Engineer: How does a binder cover exposed aromatic and nonpolar side chains when charged ones crowd around them, each costly to strip of water? That is the problem at this site on a DUF4446 domain-containing protein from Armatimonadota. The binder is a nanobody, numbered sequentially along its chain rather than by an antibody scheme.

Target: MEQKLAELEGRSTRLENALAVSKRHLGLVRYDAFDDVGGNQSFTMAVYDDAGNGAVLTSIIGRTDCRVYCKPLVNGRSERDLSQEEQRAIREAKAAGPKPILSPE

Starting nanobody: DVQLQASGGGSVQAGGSLRLSCVASQNISNIHIVGWYRQVPGSQRERVALIAYDIIEYAGSVEGRFTISRDNAKNSIYLQMNNLKPEDSAVYYCRAGGDTSYWGQGTQVTVSS

Backbone model:
């Protein structure tokens, strides 16, 4: 009994540590950068772990061109200034983080 | 909340030039999508020129004649309009932002034959 409990506690701790570095926060903002393209095919996506480490990806769709930009996140910050859409995607990723296992009624 | 003030419109003869300015109420360096649109009464607003990150696009009818630029230090967006034609007459509006966009009040451009 005591040995099994210690083993489970050790596994729980390792799982919690692994979860902390998992990229489990995802936010997505879709829009039309060029309003004659339609379909909200441009997007900004933020993906990061509990410490705010990850990346922000922006894809801009024009009529004849597509550009992709990627900014690393370190502790929730980027070396380059973040756009409105990038900041919104980061906030959406935080709001969509893990829900409590039990929700009070 | 970003407020935009457009100016620089006026009346000009065909073949003339105008420079439109749009000044933002706050720093817009983090707004990577900026543009100019125009509207004649009874028509939908149409895109004239847009900067989206490092992509610049113009309406076909103005390409080669109009140039969009921005100066982040002055929180300003510009439209240099050369070789103006009567069909360029419209109210010109500046835009800043993508998902959430802010719009200026407009400035009238009138080109006479």
């Amino acid at each position: 009994m005591e040995q099994k409990l210690a083993e489970l506690e050790g596994r729980s701790t390792r799982l919690e540590n692994a979860l902390a570095v998992s990229k489990r926060h995802l936010g997505l903002v879709r829009y039309d950068a060029f309003d004659d393209v339609g379909g909200n095919q441009s997007f900004t996506m933020a993906v990061y772990d509990d410490a705010g480490n990850g990346a922000v990806l922006t894809s801009i769709i024009g009529r004849t061109d597509c550009r992709v930009y990627c900014k690393p996140l370190v502790n929730g910050r980027s070396e380059r200034d973040l756009s409105q859409e990038e900041q919104r995607a980061i906030r959406e990723a935080k709001a969509a983080g893990p829900k409590p296992i039990l929700s009070p009624e | 909340d970003v407020q935009l003030q457009a100016s620089g419109g006026g009346s000009v003869q065909a073949g003339g030039s105008l420079r439109l300015s749009c000044v933002a109420s706050q720093n817009i360096s983090n707004i990577h999508i900026v543009g100019w649109y125009r509207q004649v009464p009874g028509s939908q607003r149409e895109r004239v020129a847009l900067i989206a990150y490092d992509i610049i696009e113009y309406a076909g009818s103005v390409e080669g004649r109009f140039t969009i630029s921005r100066d982040n230090a002055k929180n300003s967006i510009y439209l240099q309009m050369n070789n103006l034609k009567p069909e360029d007459s419209a109210v010109y509006y500046c835009r800043a932002g993508g998902d959430t966009s802010y719009w200026g009040q407009g400035t009238q451009v009138t080109v006479s034959s």

Analyst: The structures and outcomes here are all model predictions, and experiments might show different effects on binding. Each mutant is compared with the template, the best design up to that point, beginning with this nanobody.

Engineer: What does I55→E in CDR2 do?

Analyst: Predicted affinity decreases, so the template stays. The isoleucine lies against target F34, I60 and R67, whereas the mutant has no reliable placement. A carboxylate probably suits that largely nonpolar patch poorly, even with an arginine nearby.

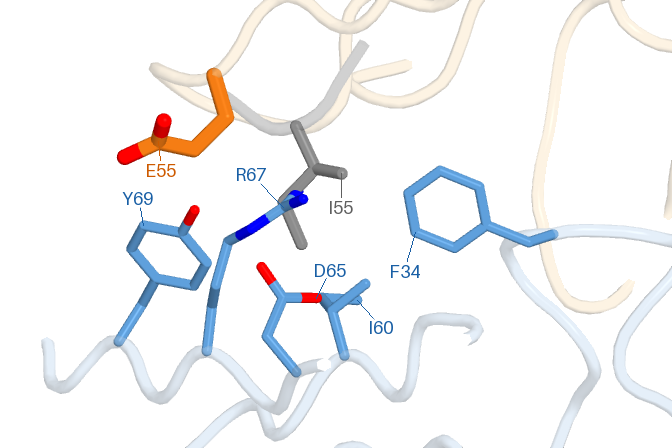
I55→E beside target F34, I60, R67 and Y69, with the old side chain gray, the new one orange and target residues blue. In every panel, a dashed line is a polar contact in that particular model; the discussion ignores those that don't recur across predictions.

Engineer: And S29→R, in CDR1?

Analyst: It is superior by the score and becomes the template. Serine only grazes target D81, while arginine rests against it, plausibly helped by its length and opposite charge. Elsewhere, binder Y53 gains hydrogen bonds to target T58 and E86, and binder E57 no longer sits close to the like-charged target D36.

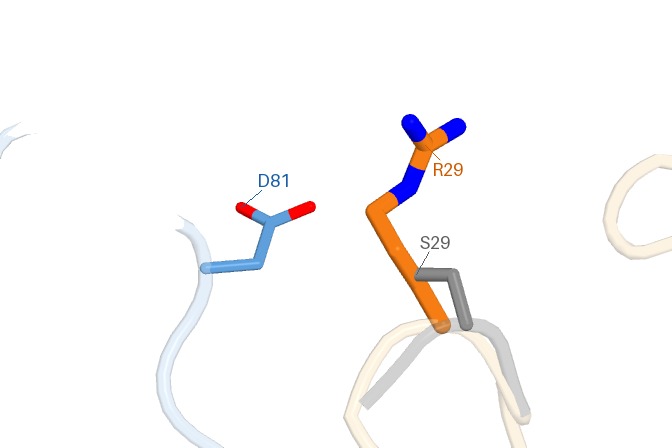
S29→R next to target D81.

Engineer: What about H32→G + G98→I + D99→S, across CDR1 and CDR3?

Analyst: Together they are expected to enhance affinity, and all are carried forward. I98 adds a nonpolar side chain against target Y31, A33 and E85. S99 gives up the aspartate's salt bridge to target R88, but keeps the backbone hydrogen bond to E85 and adds another, replacing an acid beside an acid. G32 loses the histidine's hydrogen bond to target K71. The pose also shifts, and no single change can take the credit.

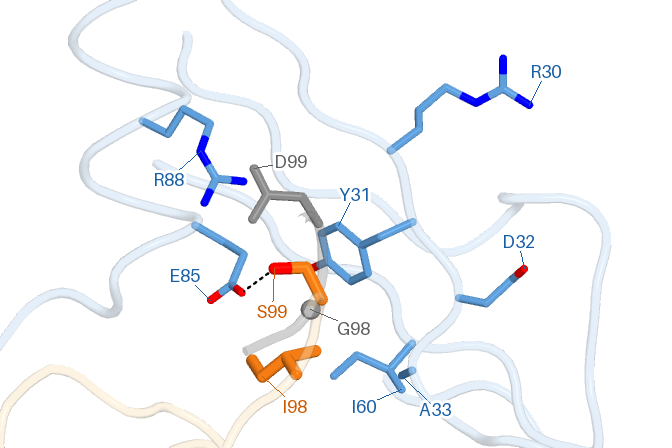
G98→I and D99→S among target Y31, A33, I60, E85 and R88.

Engineer: How does I33→M in CDR1 fare?

Analyst: Predicted binding is improved, making this the new template. Isoleucine by now just brushes target I60, but methionine reaches target F34. Its longer, flexible chain likely fits against the ring better, although binder L50 loses its own contact there.

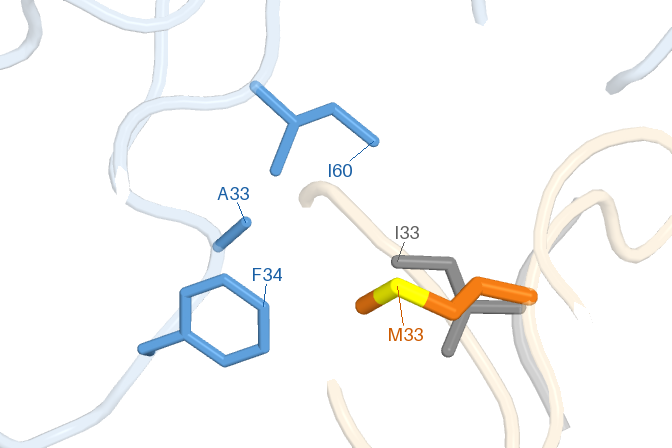
I33→M near target A33, F34 and I60.

Engineer: What happens with R95→N, at the base of CDR3?

Analyst: The mutant is expected to be a much weaker binder and is set aside. Arginine donates a hydrogen bond to the backbone of target A33 and leans on F34. With asparagine, no dependable pose emerges, perhaps because it is too short to reach that loop.

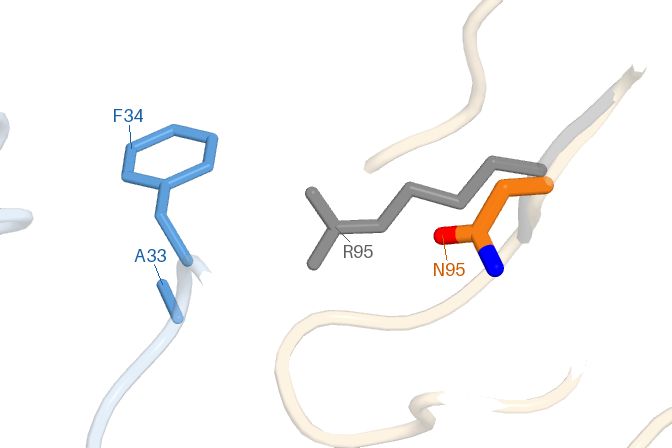
R95→N superimposed on the template's pose, with target A33 and F34.

Engineer: And N30→M in CDR1?

Analyst: That is inferior by the score, so N30 stays. The asparagine hydrogen-bonds to the backbone of target L82, and its own backbone pairs with that of target Q84. Methionine holds no lasting contact, and the pose moves. The amide side chain seems to secure this stretch of CDR1 in a way a nonpolar chain cannot.

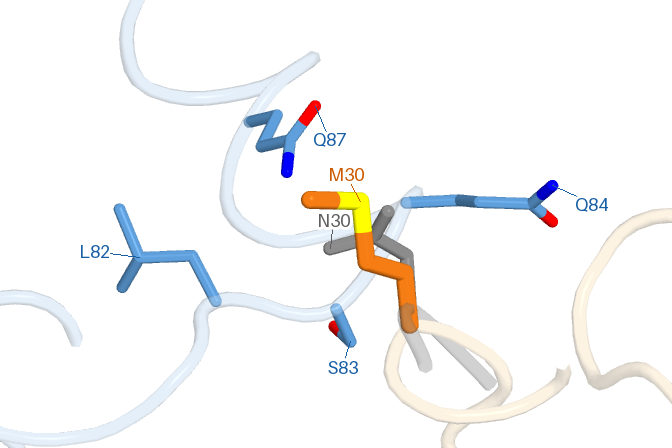
N30→M alongside target L82, S83, Q84 and Q87.

Engineer: Take R29→K + L50→M + Y53→F, in CDR1 and CDR2.

Analyst: Predicted affinity decreases sharply, and none is kept. In the template, R29 forms a salt bridge with target D81, L50 hardly meets target R67, and Y53 hydrogen-bonds to target T58 and S83. The mutant cannot be placed with confidence. Losing the tyrosine hydroxyl is a reasonable suspect, but these changes cannot be separated.

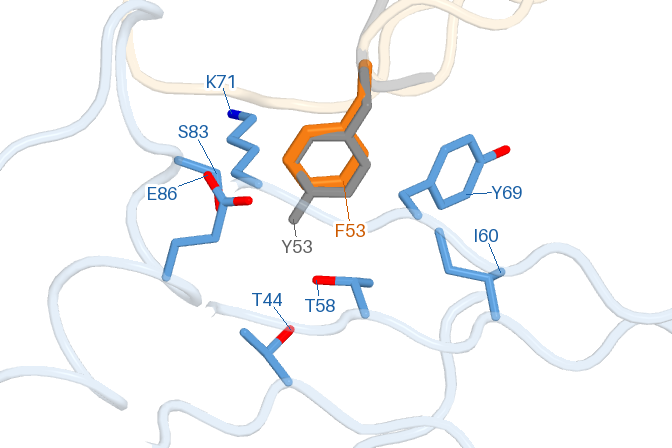
Y53→F superimposed on the template's pose, with target T58, Y69, K71, S83 and E86.

Engineer: What does I98→F in CDR3 give?

Analyst: It is expected to reduce affinity greatly, so the template keeps isoleucine. Phenylalanine touches the same target residues, Y31, I60 and E85, and adds A33. However, the pose shifts, and binder M33 and A52 come away from target F34 and Y69. The ring may be accommodated only at the expense of the fit elsewhere.

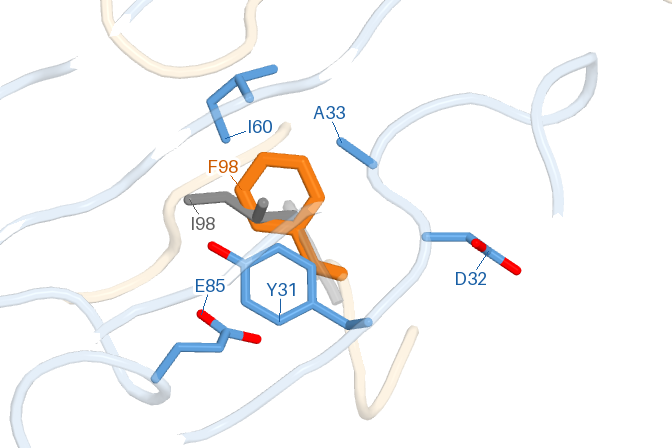
I98→F among target Y31, A33, I60 and E85.

Engineer: Back in CDR2, what about I55→T?

Analyst: Predicted affinity increases, and T55 joins the template. In the current pose, isoleucine simply rests on target Y69. Threonine preserves that contact and adds a hydrogen bond, as does the backbone of binder A52. Binder L50 also regains target F34, while binder R95 loses it. A small, neutral hydroxyl group apparently provides useful polarity without glutamate's charge.

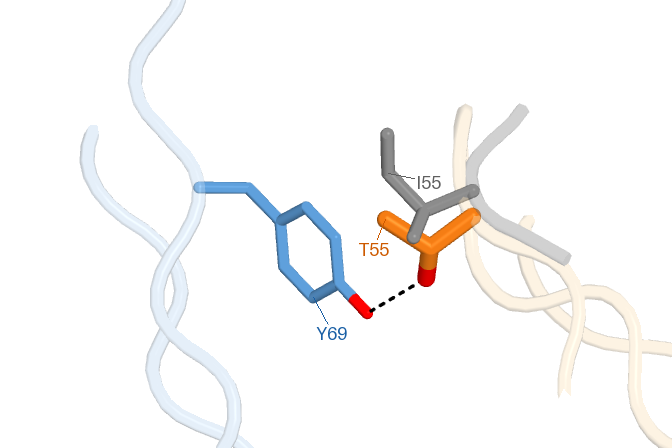
I55→T beside target Y69.

Engineer: How about G32→S + T55→P + S99→H, one in each CDR?

Analyst: Predicted binding is strongly reduced, and the template stands. S32 gains a hydrogen bond to target E85, and H99 gains one to target R88. Against that, position 99 keeps only its backbone bond to E85, and proline cannot hydrogen-bond to target Y69. Proline may also strain CDR2, though the cost cannot be assigned to one change.

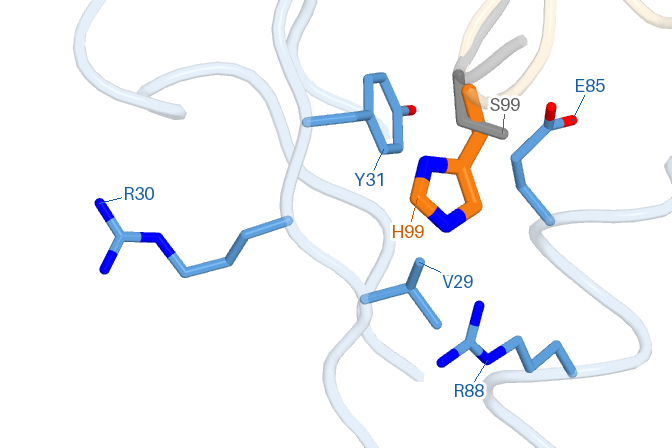
S99→H near target V29, Y31, E85 and R88.

Engineer: What if M33→I restores the starting residue?

Analyst: The reversal is expected to be a weaker binder, so methionine remains. Its packing on target F34 gives way to faint contact with A33 and F34. This agrees with the earlier swap and supports the idea that reach matters here.

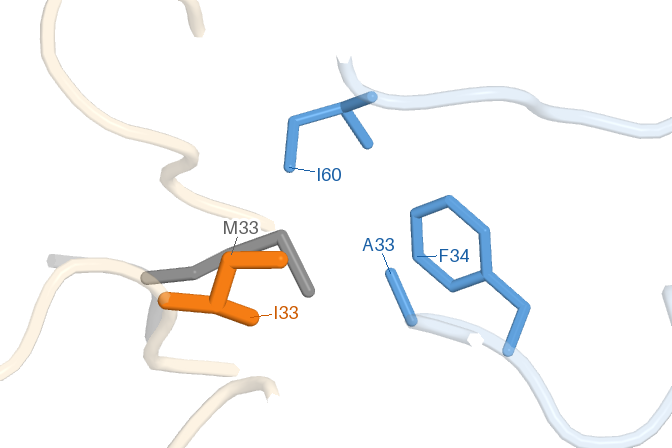
M33→I near target A33, F34 and I60.

Engineer: And A52→Y + Y53→L + S99→G, in CDR2 and CDR3?

Analyst: That mutant is far inferior by the score and is dropped. Y52 hydrogen-bonds to target R67, but the backbone bond to target Y69 disappears. L53 touches only target T58 and Y69, without the tyrosine's hydrogen bonds. G99 retains just the backbone bond to target E85. Any of these losses could contribute.

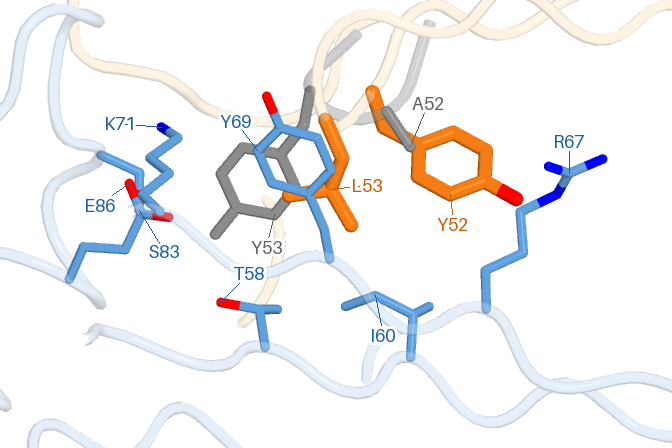
A52→Y and Y53→L among target T58, I60, R67, Y69, K71, S83 and E86.

Engineer: What does S99→N do by itself?

Analyst: Predicted affinity decreases, so serine is retained. Asparagine still lies against target Y31 and E85 and keeps the backbone hydrogen bond, but the side-chain bond to E85 is gone. Serine's short hydroxyl arm probably has the better geometry for that carboxylate.

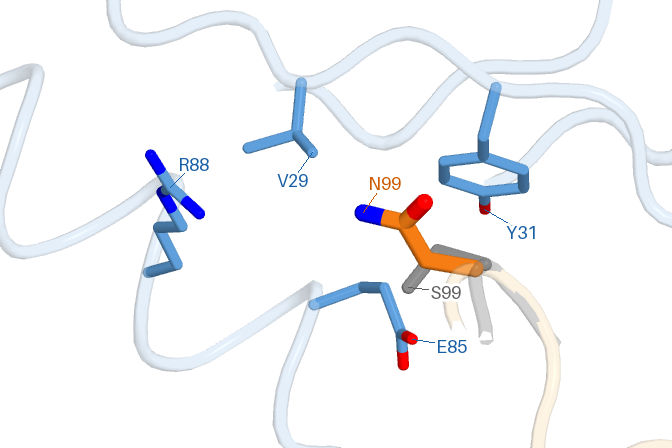
S99→N near target V29, Y31, E85 and R88.

Engineer: And next door, I98→R?

Analyst: Predicted binding is much reduced, leaving the template as it is. Isoleucine nestles against target Y31, I60 and E85, whereas the arginine mutant finds no trustworthy pose. Despite the nearby acid, this spot seems to prefer a compact nonpolar group, which also fits the phenylalanine result.

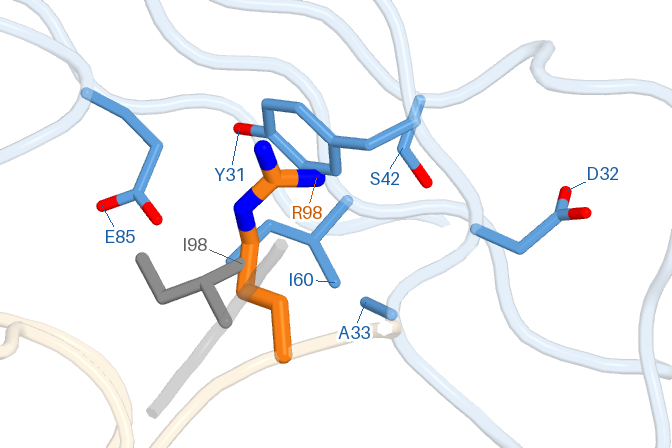
I98→R superimposed on the template's pose, with target Y31, A33, I60 and E85.

Engineer: How does A52→H in CDR2 compare?

Analyst: It is expected to reduce affinity substantially and is not adopted. Histidine keeps alanine's backbone hydrogen bond to target Y69, adds another to that residue and touches target R67. Binder I98 loses target I60, but the contacts do not really explain so large a drop. Crowding or burial of the polar ring is possible.

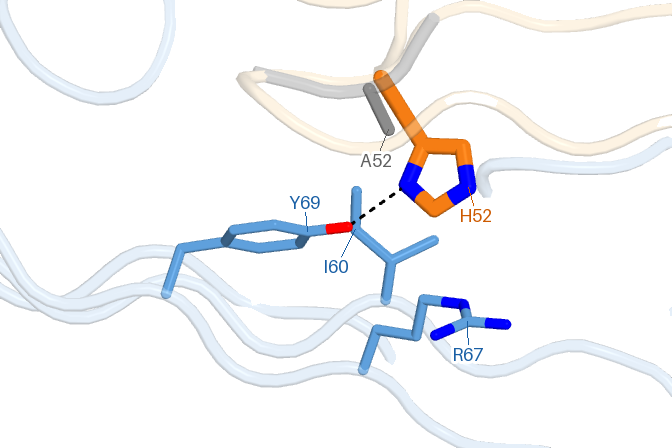
A52→H beside target I60, R67 and Y69.

Engineer: What about R29→L + A52→G + Y53→I, in CDR1 and CDR2?

Analyst: This is expected to be a far weaker binder, so nothing carries over. No convincing pose is found. Leucine cannot form the salt bridge to target D81, isoleucine lacks the hydroxyl that engages target T58 and S83, and glycine may loosen the backbone facing target Y69. Their individual shares are unknown.

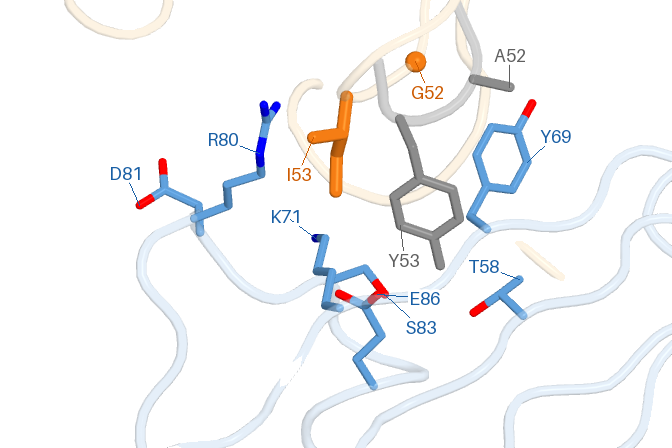
A52→G and Y53→I superimposed on the template's pose, with target T58, Y69, K71, S83 and E86.

Engineer: And Y53→T alone?

Analyst: Predicted affinity decreases steeply, and tyrosine stays. It spans target T58, I60, Y69, K71, S83 and E86, hydrogen-bonding to T58 and S83. Threonine touches only Y69. A hydroxyl appears insufficient without the ring that positions it and fills the space.

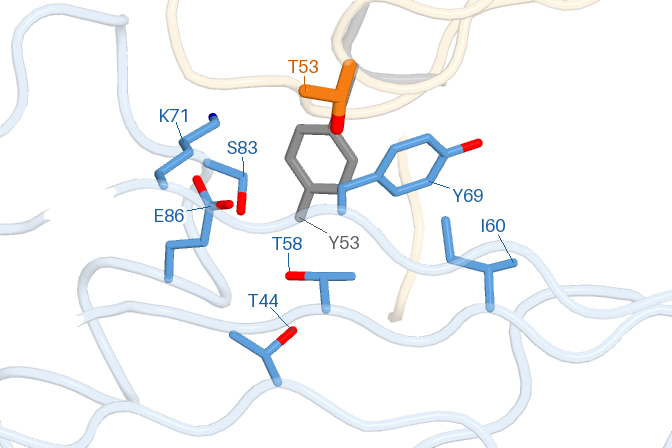
Y53→T among target T58, I60, Y69, K71, S83 and E86.

Engineer: Which design comes out best overall?

Analyst: The template carrying S29→R + H32→G + I33→M + I55→T + G98→I + D99→S. It is far superior to the start by the score, and its interface is predicted with confidence.

Its sequence is: DVQLQASGGGSVQAGGSLRLSCVASQNIRNIGMVGWYRQVPGSQRERVALIAYDTIEYAGSVEGRFTISRDNAKNSIYLQMNNLKPEDSAVYYCRAGISTSYWGQGTQVTVSS

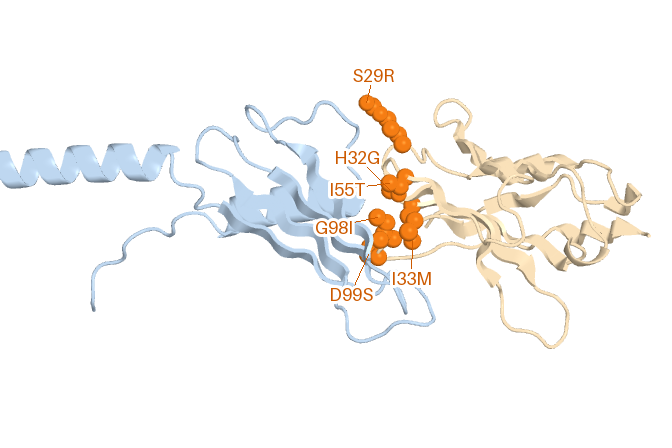
The whole final complex, with the target pale blue, the binder pale orange and side chains that differ from the start as orange spheres.

Engineer: So what does this target want from a binder?

Analyst: The predictions favor a tyrosine at binder position 53, reaching from the target's strands to S83 and E86. Beside it, they favor a small alanine at 52 and a neutral threonine at 55, both hydrogen-bonded to target Y69. Nonpolar contact comes from a flexible methionine at 33 on target F34 and a compact isoleucine at 98 on target Y31 and I60.

Around these, they favor well-placed polar groups: binder R29 paired with target D81, N30 and R95 bonded to the target's backbone, and S99 bonded to target E85. Binder D54 and E57 also form salt bridges with target R80 and R67, though neither is tested by a change.

The predictions argue against glutamate at 55, arginine at 98, rings at 52 or 98, and giving up the reach of Y53 or R95 or the amide of N30. Added contacts alone are a poor guide, since a larger side chain can gain them while predicted affinity falls.